The surface covered by the nanobody lay mostly in the N-terminal part of the target, a type II toxin-antitoxin system RelE family toxin from Acetobacter. It comprised an exposed strand, hydrophobic and polar side chains from nearby helices, and an acidic patch farther along the chain. The effects on binding described here, like the structures, were inferred by computation and not observed.

Target sequence: MNLEKTYTLSFLDISAREFNKLDSQIKLQFLAKLEEILKDPYNAPRLRGGLKNCFKIKLRSAGYRLVYKVNETEIEVLVVAVGKRNNDDIYNTAKKRI

Starting nanobody sequence: QVKLEESGGGLVQAGRSLRLSCAASEHTFDTYAVGWFRQAPGKERESVAVIGPYGLKTSYADSVKGRFTISRDNAKKTLYLQMNSLKPEDTAVYYCAASRRIYSKDPSWGQGTQVTVSS

The predicted pose of the binder on its target:
Amino acid sequence: MNLEKTYTLSFLDISAREFNKLDSQIKLQFLAKLEEILKDPYNAPRLRGGLKNCFKIKLRSAGYRLVYKVNETEIEVLVVAVGKRNNDDIYNTAKKRI
Amino acid sequence: QVKLEESGGGLVQAGRSLRLSCAASEHTFDTYAVGWFRQAPGKERESVAVIGPYGLKTSYADSVKGRFTISRDNAKKTLYLQMNSLKPEDTAVYYCAASRRIYSKDPSWGQGTQVTVSS
């Protein structure tokens, strides 16, 4: 039986700067998804490779992606990277940050 | 590294209200977890209330639930604490704190503002 956890949202310094630079409409779309993710952070596509316990959020119409990591010890959803999908390096960027 | 400045403290009778403010000097203030802590003489600093980035979560100490309300104005880069139904045991120096990660061991702290509640 899963206990319902209430996760906190956190940013790295660099992902905070990336997120802050987004247009307000893009931020609002991500924030809406993140609000739901904080209730159940495992209900999103899991990433593989060197991105252990990381997940992604896509904004399909806007062409943006966000990578977050779940830290069960701290009950934390940590935003690792944010960027447009046409910068296909977001996953390699995320690997360097964790 | 975030500069934080509290204001709004003072002497107030029990049962009355105060509103504390904390001004931040950081462009990315919205992405910080921010909160209010307090320290009474001879006691350790304790968490009072915390609000997450973009307001996405609030939490309160049991001793203040229903009486205190934390809020943030991200456009003004300001954190607030509305303190209603004040009690003498609320007497303390109140500090605001900001951190990228809520469980950081080294948040940025303000200088503190004294709140004294007389019976």
């Amino acid at each position: 039986m899963n206990l319902e956890k209430t996760y906190t949202l956190s940013f790295l310094d660099i992902s905070a700067r990336e997120f802050n630079k987004l247009d307000s409409q893009i931020k609002l779309q991500f924030l809406a998804k993140l609000e739901e993710i904080l209730k159940d952070p495992y209900n999103a596509p899991r990433l593989r490779g060197g991105l252990k316990n990381c997940f992604k959020i896509k904004l399909r119409s806007a062409g943006y992606r966000l990578v977050y990591k779940v830290n069960e010890t701290e009950i934390e959803v940590l935003v690792v990277a944010v960027g447009k999908r046409n910068n296909d390096d977001i996953y390699n960027t995320a690997k360097k940050r964790i | 590294q975030v500069k934080l400045e509290e204001s709004g403290g003072g002497l107030v009778q029990a049962g009355r209200s105060l509103r504390l403010s904390c001004a931040a000097s950081e462009h990315t203030f919205d992405t910080y977890a921010v909160g209010w802590f307090r320290q009474a003489p001879g006691k350790e600093r304790e968490s009072v209330a915390v609000i997450g980035p973009y307001g996405l979560k609030t939490s309160y100490a049991d001793s203040v639930k229903g009486r205190f309300t934390i809020s943030r104005d991200n456009a003004k880069k300001t954190l607030y604490l509305q303190m209603n139904s004040l009690k003498p045991e609320d007497t303390a120096v109140y500090y605001c704190a900001a951190s990228r990660r809520i469980y950081s061991k080294d948040p940025s702290w303000g200088q503190g503002t004294q709140v004294t509640v007389s019976s």

Residues were numbered sequentially along each chain, not by an antibody scheme. Each step altered the nanobody and was compared with the baseline, the best design up to that point.

The first step was Ala33Asn, in CDR1, where alanine made no lasting contact with the target. The variant ranked better and became the baseline. Asn33 hydrogen-bonded to the backbone of target Leu9, suggesting that the amide reached a strand group that a methyl could not satisfy. Binder Lys57 also gained a hydrogen bond to target Thr8, while binder Tyr54 and Arg101 lost contact with target Phe11 and Ser10, respectively.

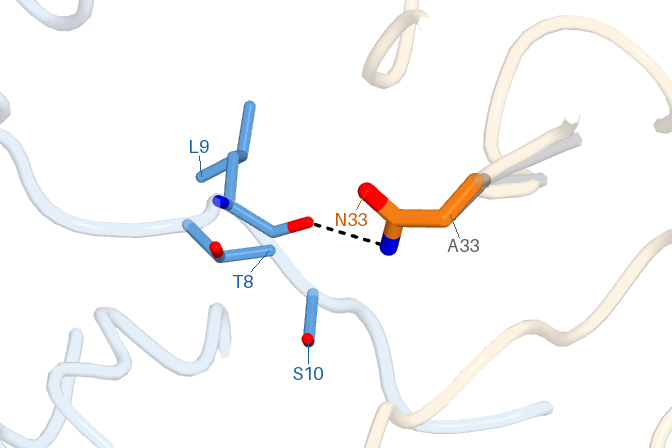
Ala33Asn beside target Thr8, Leu9 and Ser10, with the old side chain in gray, the new one in orange and target residues in blue. These views use one predicted model apiece and draw its polar contacts as dashes; some don't hold up in repeat predictions, and the text doesn't count them.

Tyr54Asp and Leu56Phe were then combined in CDR2. The tyrosine had rested on target Phe19 and Leu31, and the leucine on target Glu35 and Leu38. The pair was predicted to destabilize the complex severely, and no reliable binding mode emerged. Placing a carboxylate against hydrophobic side chains was a plausible cause, although the changes were not separated.

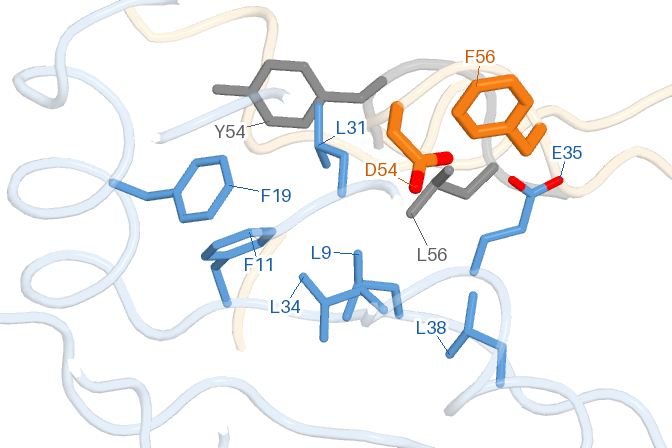
Tyr54Asp and Leu56Phe laid onto the earlier design's pose, near target Phe19, Leu31, Glu35 and Leu38.

Tyr54Phe removed only the hydroxyl from the ring lying on target Phe19 and Leu31. The ranking hardly moved, and the baseline was kept. Phenylalanine preserved those contacts and also reached target Phe11, so the hydroxyl appeared dispensable.

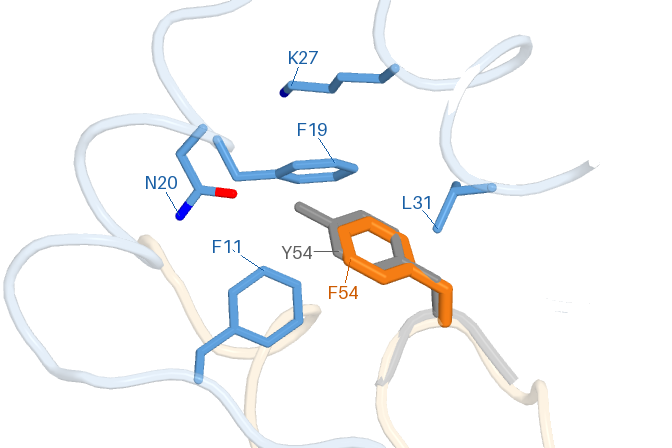
Tyr54Phe with target Phe11, Phe19 and Leu31.

The next step joined Pro53Gly, Tyr54Arg and Arg101Ser. Pro53 had sat against target Leu9 and Phe11, beside Tyr54 on its hydrophobic patch, while Arg101 in CDR3 had formed a salt bridge with target Glu76 and touched target Leu78. This variant ranked far worse and could not be placed with confidence. Lost nonpolar surface, a looser loop and the missing charge pair could each have contributed.

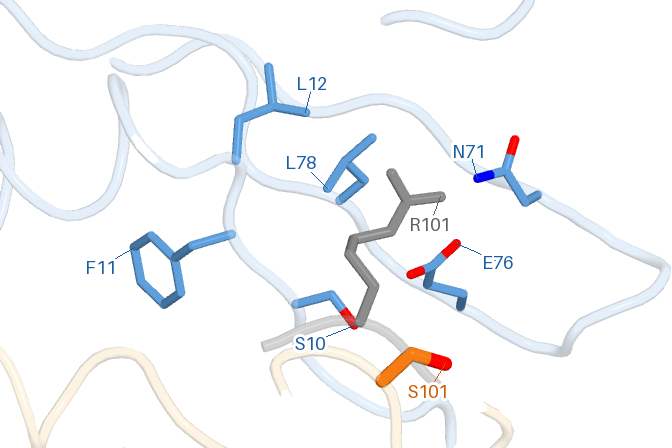
Arg101Ser laid onto the earlier design's pose, near target Glu76 and Leu78.

Tyr54Gln substituted a neutral polar side chain for the ring on target Phe19 and Leu31. It was predicted to weaken binding and was discarded. Glutamine retained only the Leu31 contact, and binder Lys57 lost its hydrogen bond to target Thr8. Taken with the phenylalanine result, this suggested that the aromatic ring was the useful part of Tyr54.

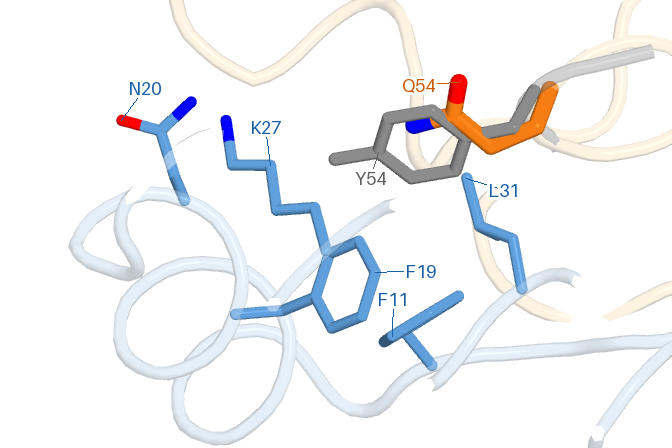
Tyr54Gln with target Phe19 and Leu31.

Lys57Gly deleted a CDR2 side chain that lay along target Thr6 and hydrogen-bonded to its backbone and to target Thr8. Predicted binding was essentially unchanged, and the baseline stood. Glycine made no persistent contact, implying that these bonds added little, perhaps because water could replace them at the rim of the interface.

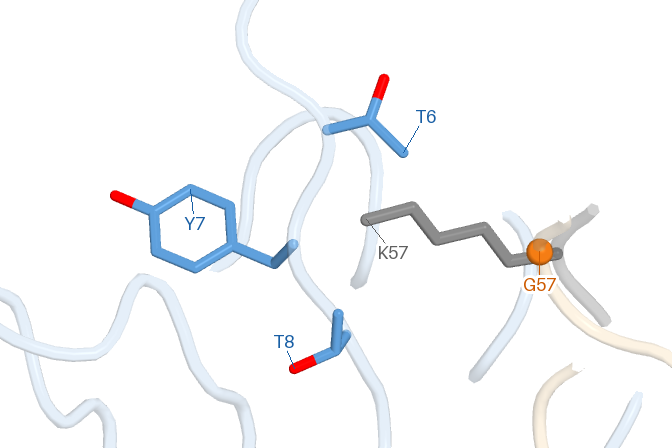
Lys57Gly beside target Thr6, Tyr7 and Thr8.

Asn33Leu and Pro53Tyr altered the residues that bonded to the backbone of target Leu9 and rested on target Leu9 and Phe11, respectively. Together they were computed to be highly unfavorable, with no dependable placement of the nanobody. Leucine could not supply the amide's hydrogen bond, and tyrosine may have been too large for the space occupied by proline.

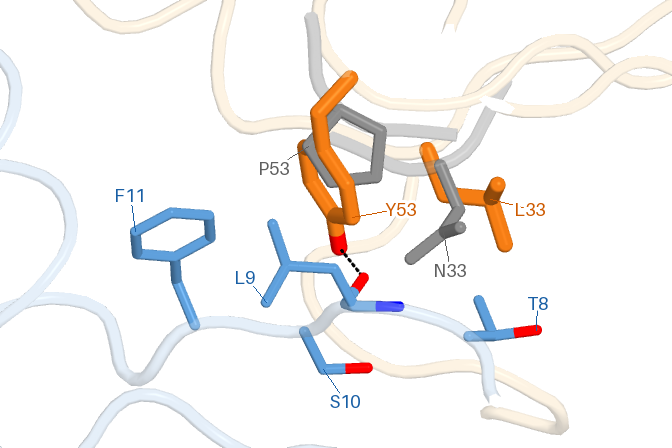
Asn33Leu and Pro53Tyr near target Leu9 and Phe11.

Leu56Met put a longer, more flexible side chain at the position touching target Glu35 and Leu38. It ranked level with the baseline and was not adopted. Methionine extended to target Leu9, Leu31 and Leu34, but binder Lys57 lost its bond to target Thr8 and binder Arg100 left target Ala16. The broader packing apparently brought no net benefit.

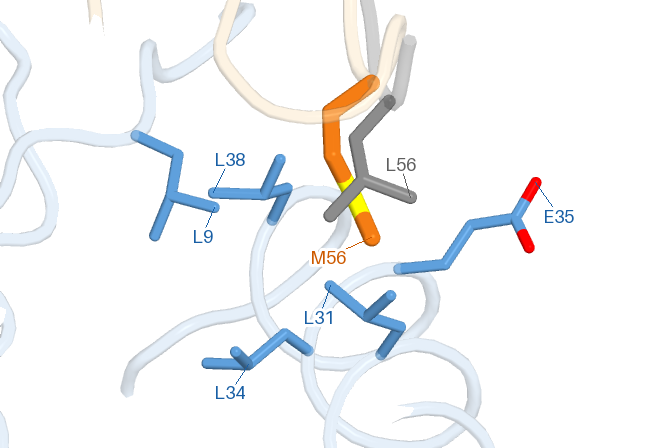
Leu56Met among target Leu9, Leu31, Leu34, Glu35 and Leu38.

Tyr54Ser, Leu56Ala and Arg101Gln together replaced the ring on target Phe19 and Leu31, the leucine on target Glu35 and Leu38, and the partner of target Glu76. A large destabilization was predicted, and the binding mode was uncertain. The variant had given up both hydrophobic bulk and a salt bridge, whose separate costs could not be resolved.

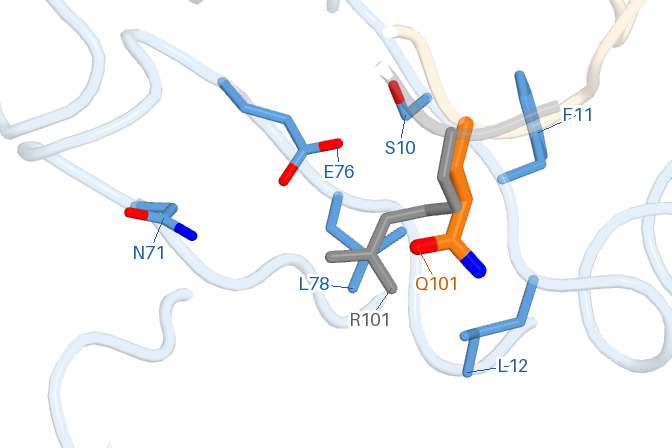
Arg101Gln near target Glu76 and Leu78.

Pro53Glu was paired with Leu56Val, changing the CDR2 residues that met target Leu9 and Phe11 and target Glu35 and Leu38, respectively. The design ranked much worse and yielded no convincing complex. Glutamate probably suited the nonpolar site poorly, and the shorter valine may have reached the helix less well.

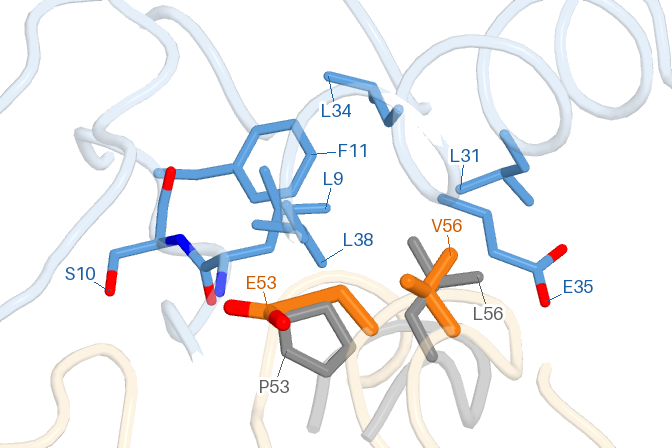
Pro53Glu and Leu56Val near target Leu9, Phe11, Glu35 and Leu38.

Asp30Gly and Arg100His followed. Asp30 in CDR1 had no stable target contact, whereas Arg100 in CDR3 lay against target Phe11, Asp13 and Ala16 and formed a salt bridge with Asp13. The combination was predicted to strengthen binding, and both changes entered the baseline. Gly30 remained out of contact, while His100 hydrogen-bonded to Asp13, touched Ala16 and made a backbone-to-backbone bond with Phe11. Hydrogen bonds also appeared from binder Thr31 to target Asn20 and from the backbone of binder Ile102 to target Ser10, and binder Lys57 settled against target Thr8. The compact histidine may have seated CDR3 closer to the strand, although glycine could also have helped by relaxing CDR1.

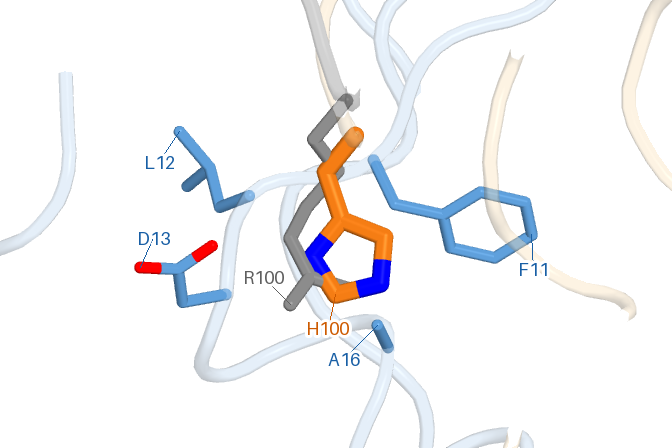
Arg100His with target Phe11, Asp13 and Ala16.

Thr28Asp, Ile102Ala and Tyr103Asn were introduced together. Thr28 in CDR1 had touched target Asn20; in CDR3, Ile102 had lain on target Thr8 with its backbone bonded to target Ser10, and Tyr103 had only grazed target Glu74. The result was computed to be favorable, and all three were carried forward. The new residues made the same contacts as the old, leaving the gain unexplained, although bulk at positions 102 and 103 was evidently not required.

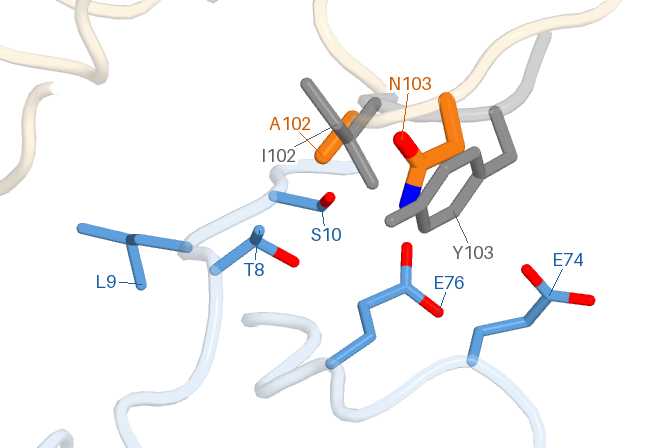
Ile102Ala and Tyr103Asn near target Thr8, Ser10 and Glu74.

Asp28Glu and Thr31Ile changed two CDR1 neighbors of target Asn20. Thr31 had hydrogen-bonded to that residue while resting on target Phe11 and Ala16. No appreciable difference in binding was predicted, so the baseline remained. Glu28 still touched Asn20, and Ile31 gave up the hydrogen bond but added target Phe19 to its packing, possibly an even exchange.

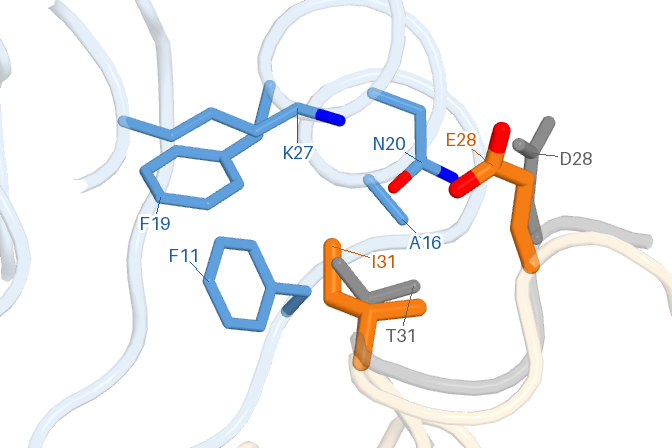
Asp28Glu and Thr31Ile near target Phe11, Ala16, Phe19 and Asn20.

Another step combined Asp28Thr, Leu56Phe and His100Met. The aspartate had contacted target Asn20, the leucine target Glu35 and Leu38, and the histidine had bonded to target Asp13 and the Phe11 backbone. The variant ranked worse. Thr28 kept its contact, Phe56 spread onto target Leu9, Leu31 and Leu34, and binder Asn103 gained a bond to target Glu74. Met100, however, packed without either hydrogen bond, and binder Thr31 lost its bond to Asn20. These polar losses may have outweighed the gains, though no single change could be blamed.

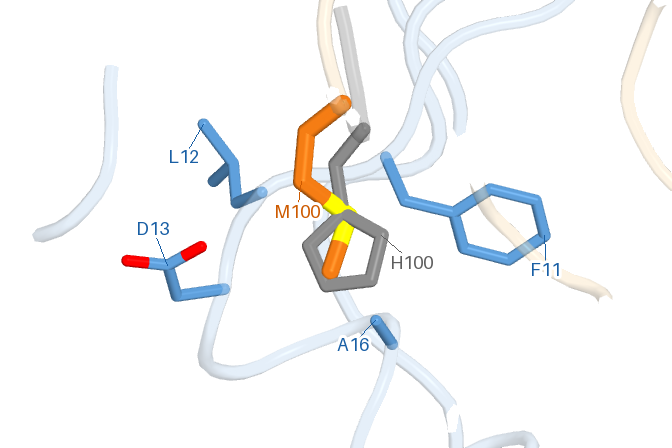
His100Met with target Phe11, Asp13 and Ala16.

Pro53Phe, tested alone, enlarged the residue sitting on target Leu9 and Phe11. It was predicted to weaken binding greatly. Phenylalanine additionally reached target Phe19 and Leu31, but binder Leu56 lost target Leu38, and binder Lys57 shifted toward Leu38, abandoning target Thr8 and its bond to target Thr6. The rearrangement suggested that proline's compact shape and backbone restraint positioned the rest of CDR2.

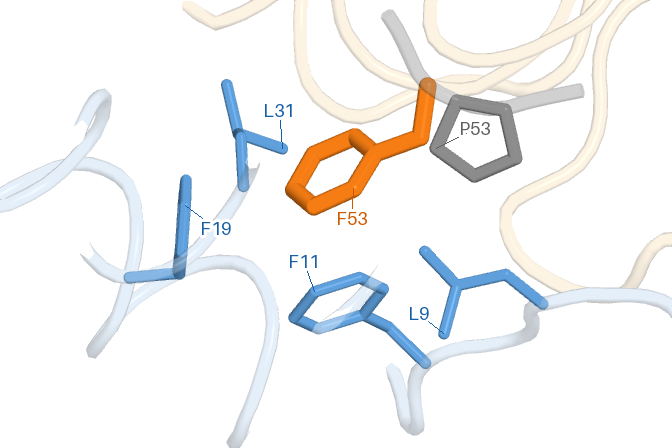
Pro53Phe among target Leu9, Phe11, Phe19 and Leu31.

Asn33Leu and Pro53Leu placed leucines at the two positions that met target Leu9, through a backbone hydrogen bond and through packing, respectively. This pair ranked far below the baseline. Leu33 merely touched target Thr8, Leu53 moved from Leu9 to target Leu31 while retaining target Phe11, and binder Tyr54 lost target Phe19. New peripheral contacts from binder Lys57, Ala102 and Asn103 apparently could not offset the disturbed center.

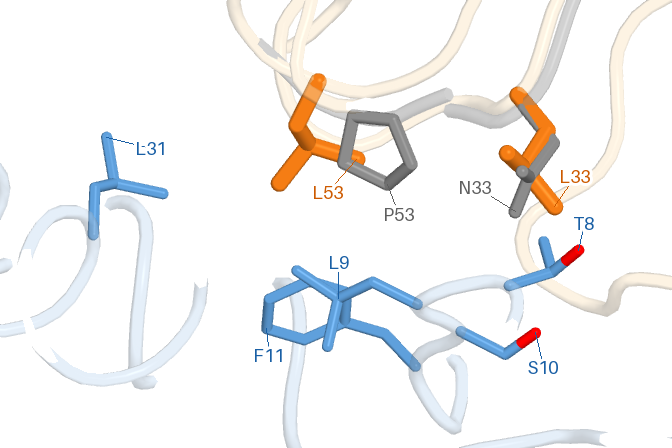
Asn33Leu and Pro53Leu near target Thr8, Leu9, Phe11 and Leu31.

Asp28Gly and Leu56Tyr removed the side chain beside target Asn20 and enlarged the one on target Glu35 and Leu38. The computed effect was about neutral, and neither was retained. Gly28 scarcely reached Asn20, whereas Tyr56 added packing on target Leu9 and Leu31 and a hydrogen bond to the Leu31 backbone. As with methionine, the site seemed to accommodate a larger residue without rewarding it, although opposing effects could have canceled.

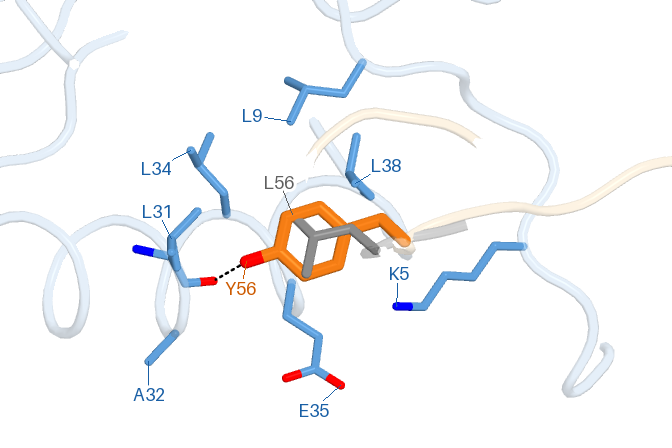
Leu56Tyr among target Leu9, Leu31, Glu35 and Leu38.

Asp28Thr, Tyr54Phe and Lys57Arg altered the contacts with target Asn20, with target Phe19 and Leu31, and with target Thr6 and Thr8, in that order. The ranking stayed about the same, leaving the baseline in place. All three positions kept their packing partners, although Arg57 lacked the bond to the Thr6 backbone. This agreed with the earlier indications that the hydroxyl at 54 and the bonds at 57 were expendable.

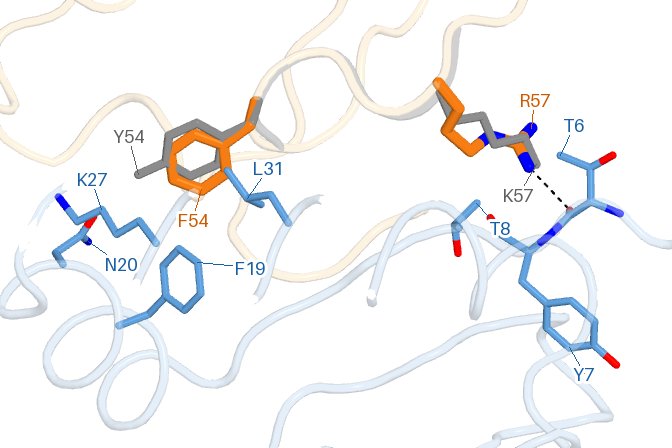
Tyr54Phe and Lys57Arg near target Thr6, Thr8, Phe19 and Leu31.

Thr31His and His100Tyr enlarged two residues that flanked target Phe11 and Ala16 and hydrogen-bonded to target Asn20 and Asp13, respectively. The changes were predicted to destabilize the complex substantially. His31 reached target Phe19 and bonded to the Ala16 backbone instead of Asn20, while Tyr100 kept the backbone bond to Phe11 but lost the bond to Asp13. Binder Lys57 and Asn103 gained peripheral hydrogen bonds. Since Ile31 had been tolerated without the Asn20 bond, crowding or the loss at Asp13 seemed the likelier cause.

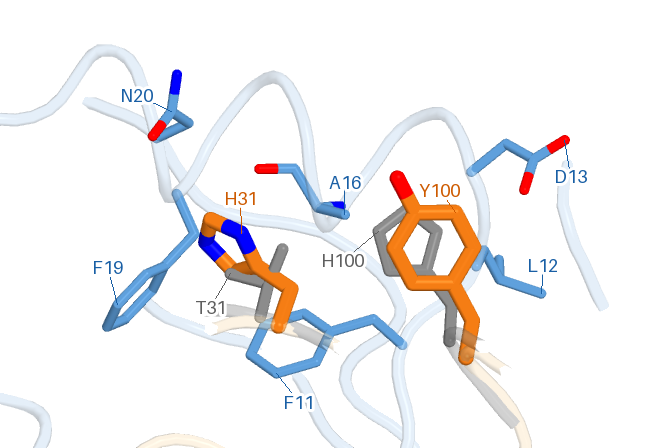
Thr31His and His100Tyr near target Phe11, Asp13, Ala16 and Asn20.

The best design overall therefore carried Thr28Asp, Asp30Gly, Ala33Asn, Arg100His, Ile102Ala and Tyr103Asn. It ranked far better than the starting nanobody, and its interface was modeled with confidence.

Final nanobody sequence: QVKLEESGGGLVQAGRSLRLSCAASEHDFGTYNVGWFRQAPGKERESVAVIGPYGLKTSYADSVKGRFTISRDNAKKTLYLQMNSLKPEDTAVYYCAASHRANSKDPSWGQGTQVTVSS

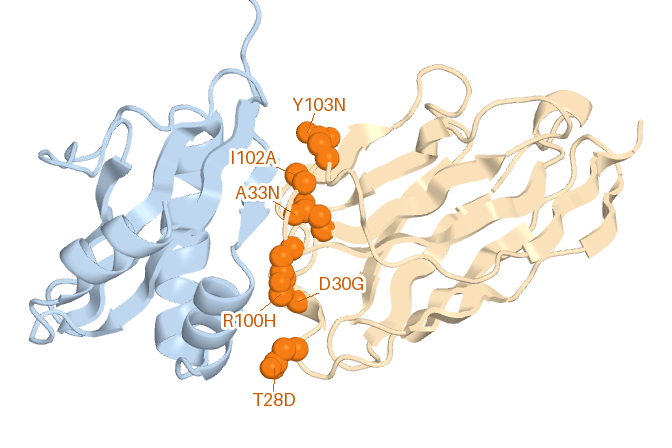
The whole final complex, with the target in pale blue, the binder in pale orange and side chains differing from the start as orange spheres.

Taken together, the predictions favored a binder that hydrogen-bonded along the target's exposed strand and covered the adjoining hydrophobic patch. On the strand, they favored asparagine at binder position 33 for the target Leu9 backbone, the only gain traced to a single change, with backbone bonds from positions 100 and 102 to target Phe11 and Ser10. On the patch, they favored proline at 53 against target Leu9 and Phe11, an aromatic ring at 54 against target Phe19 and Leu31, and leucine or a larger, mainly nonpolar residue at 56 near target Leu38. The best design also met target Asp13 with histidine at 100 and target Glu76 with arginine at 101, although neither position was varied alone.

Binder positions 28 and 57 appeared permissive, position 31 accepted threonine or isoleucine, and small residues sufficed at 102 and 103. The predictions argued against replacing Pro53, putting nonaromatic polar or charged residues at 54, and trading the hydrogen-bonding side chains at 33 and 100 for hydrophobic bulk, with much of that evidence coming from combined changes. Reaching more target residues was not in itself computed to be favorable.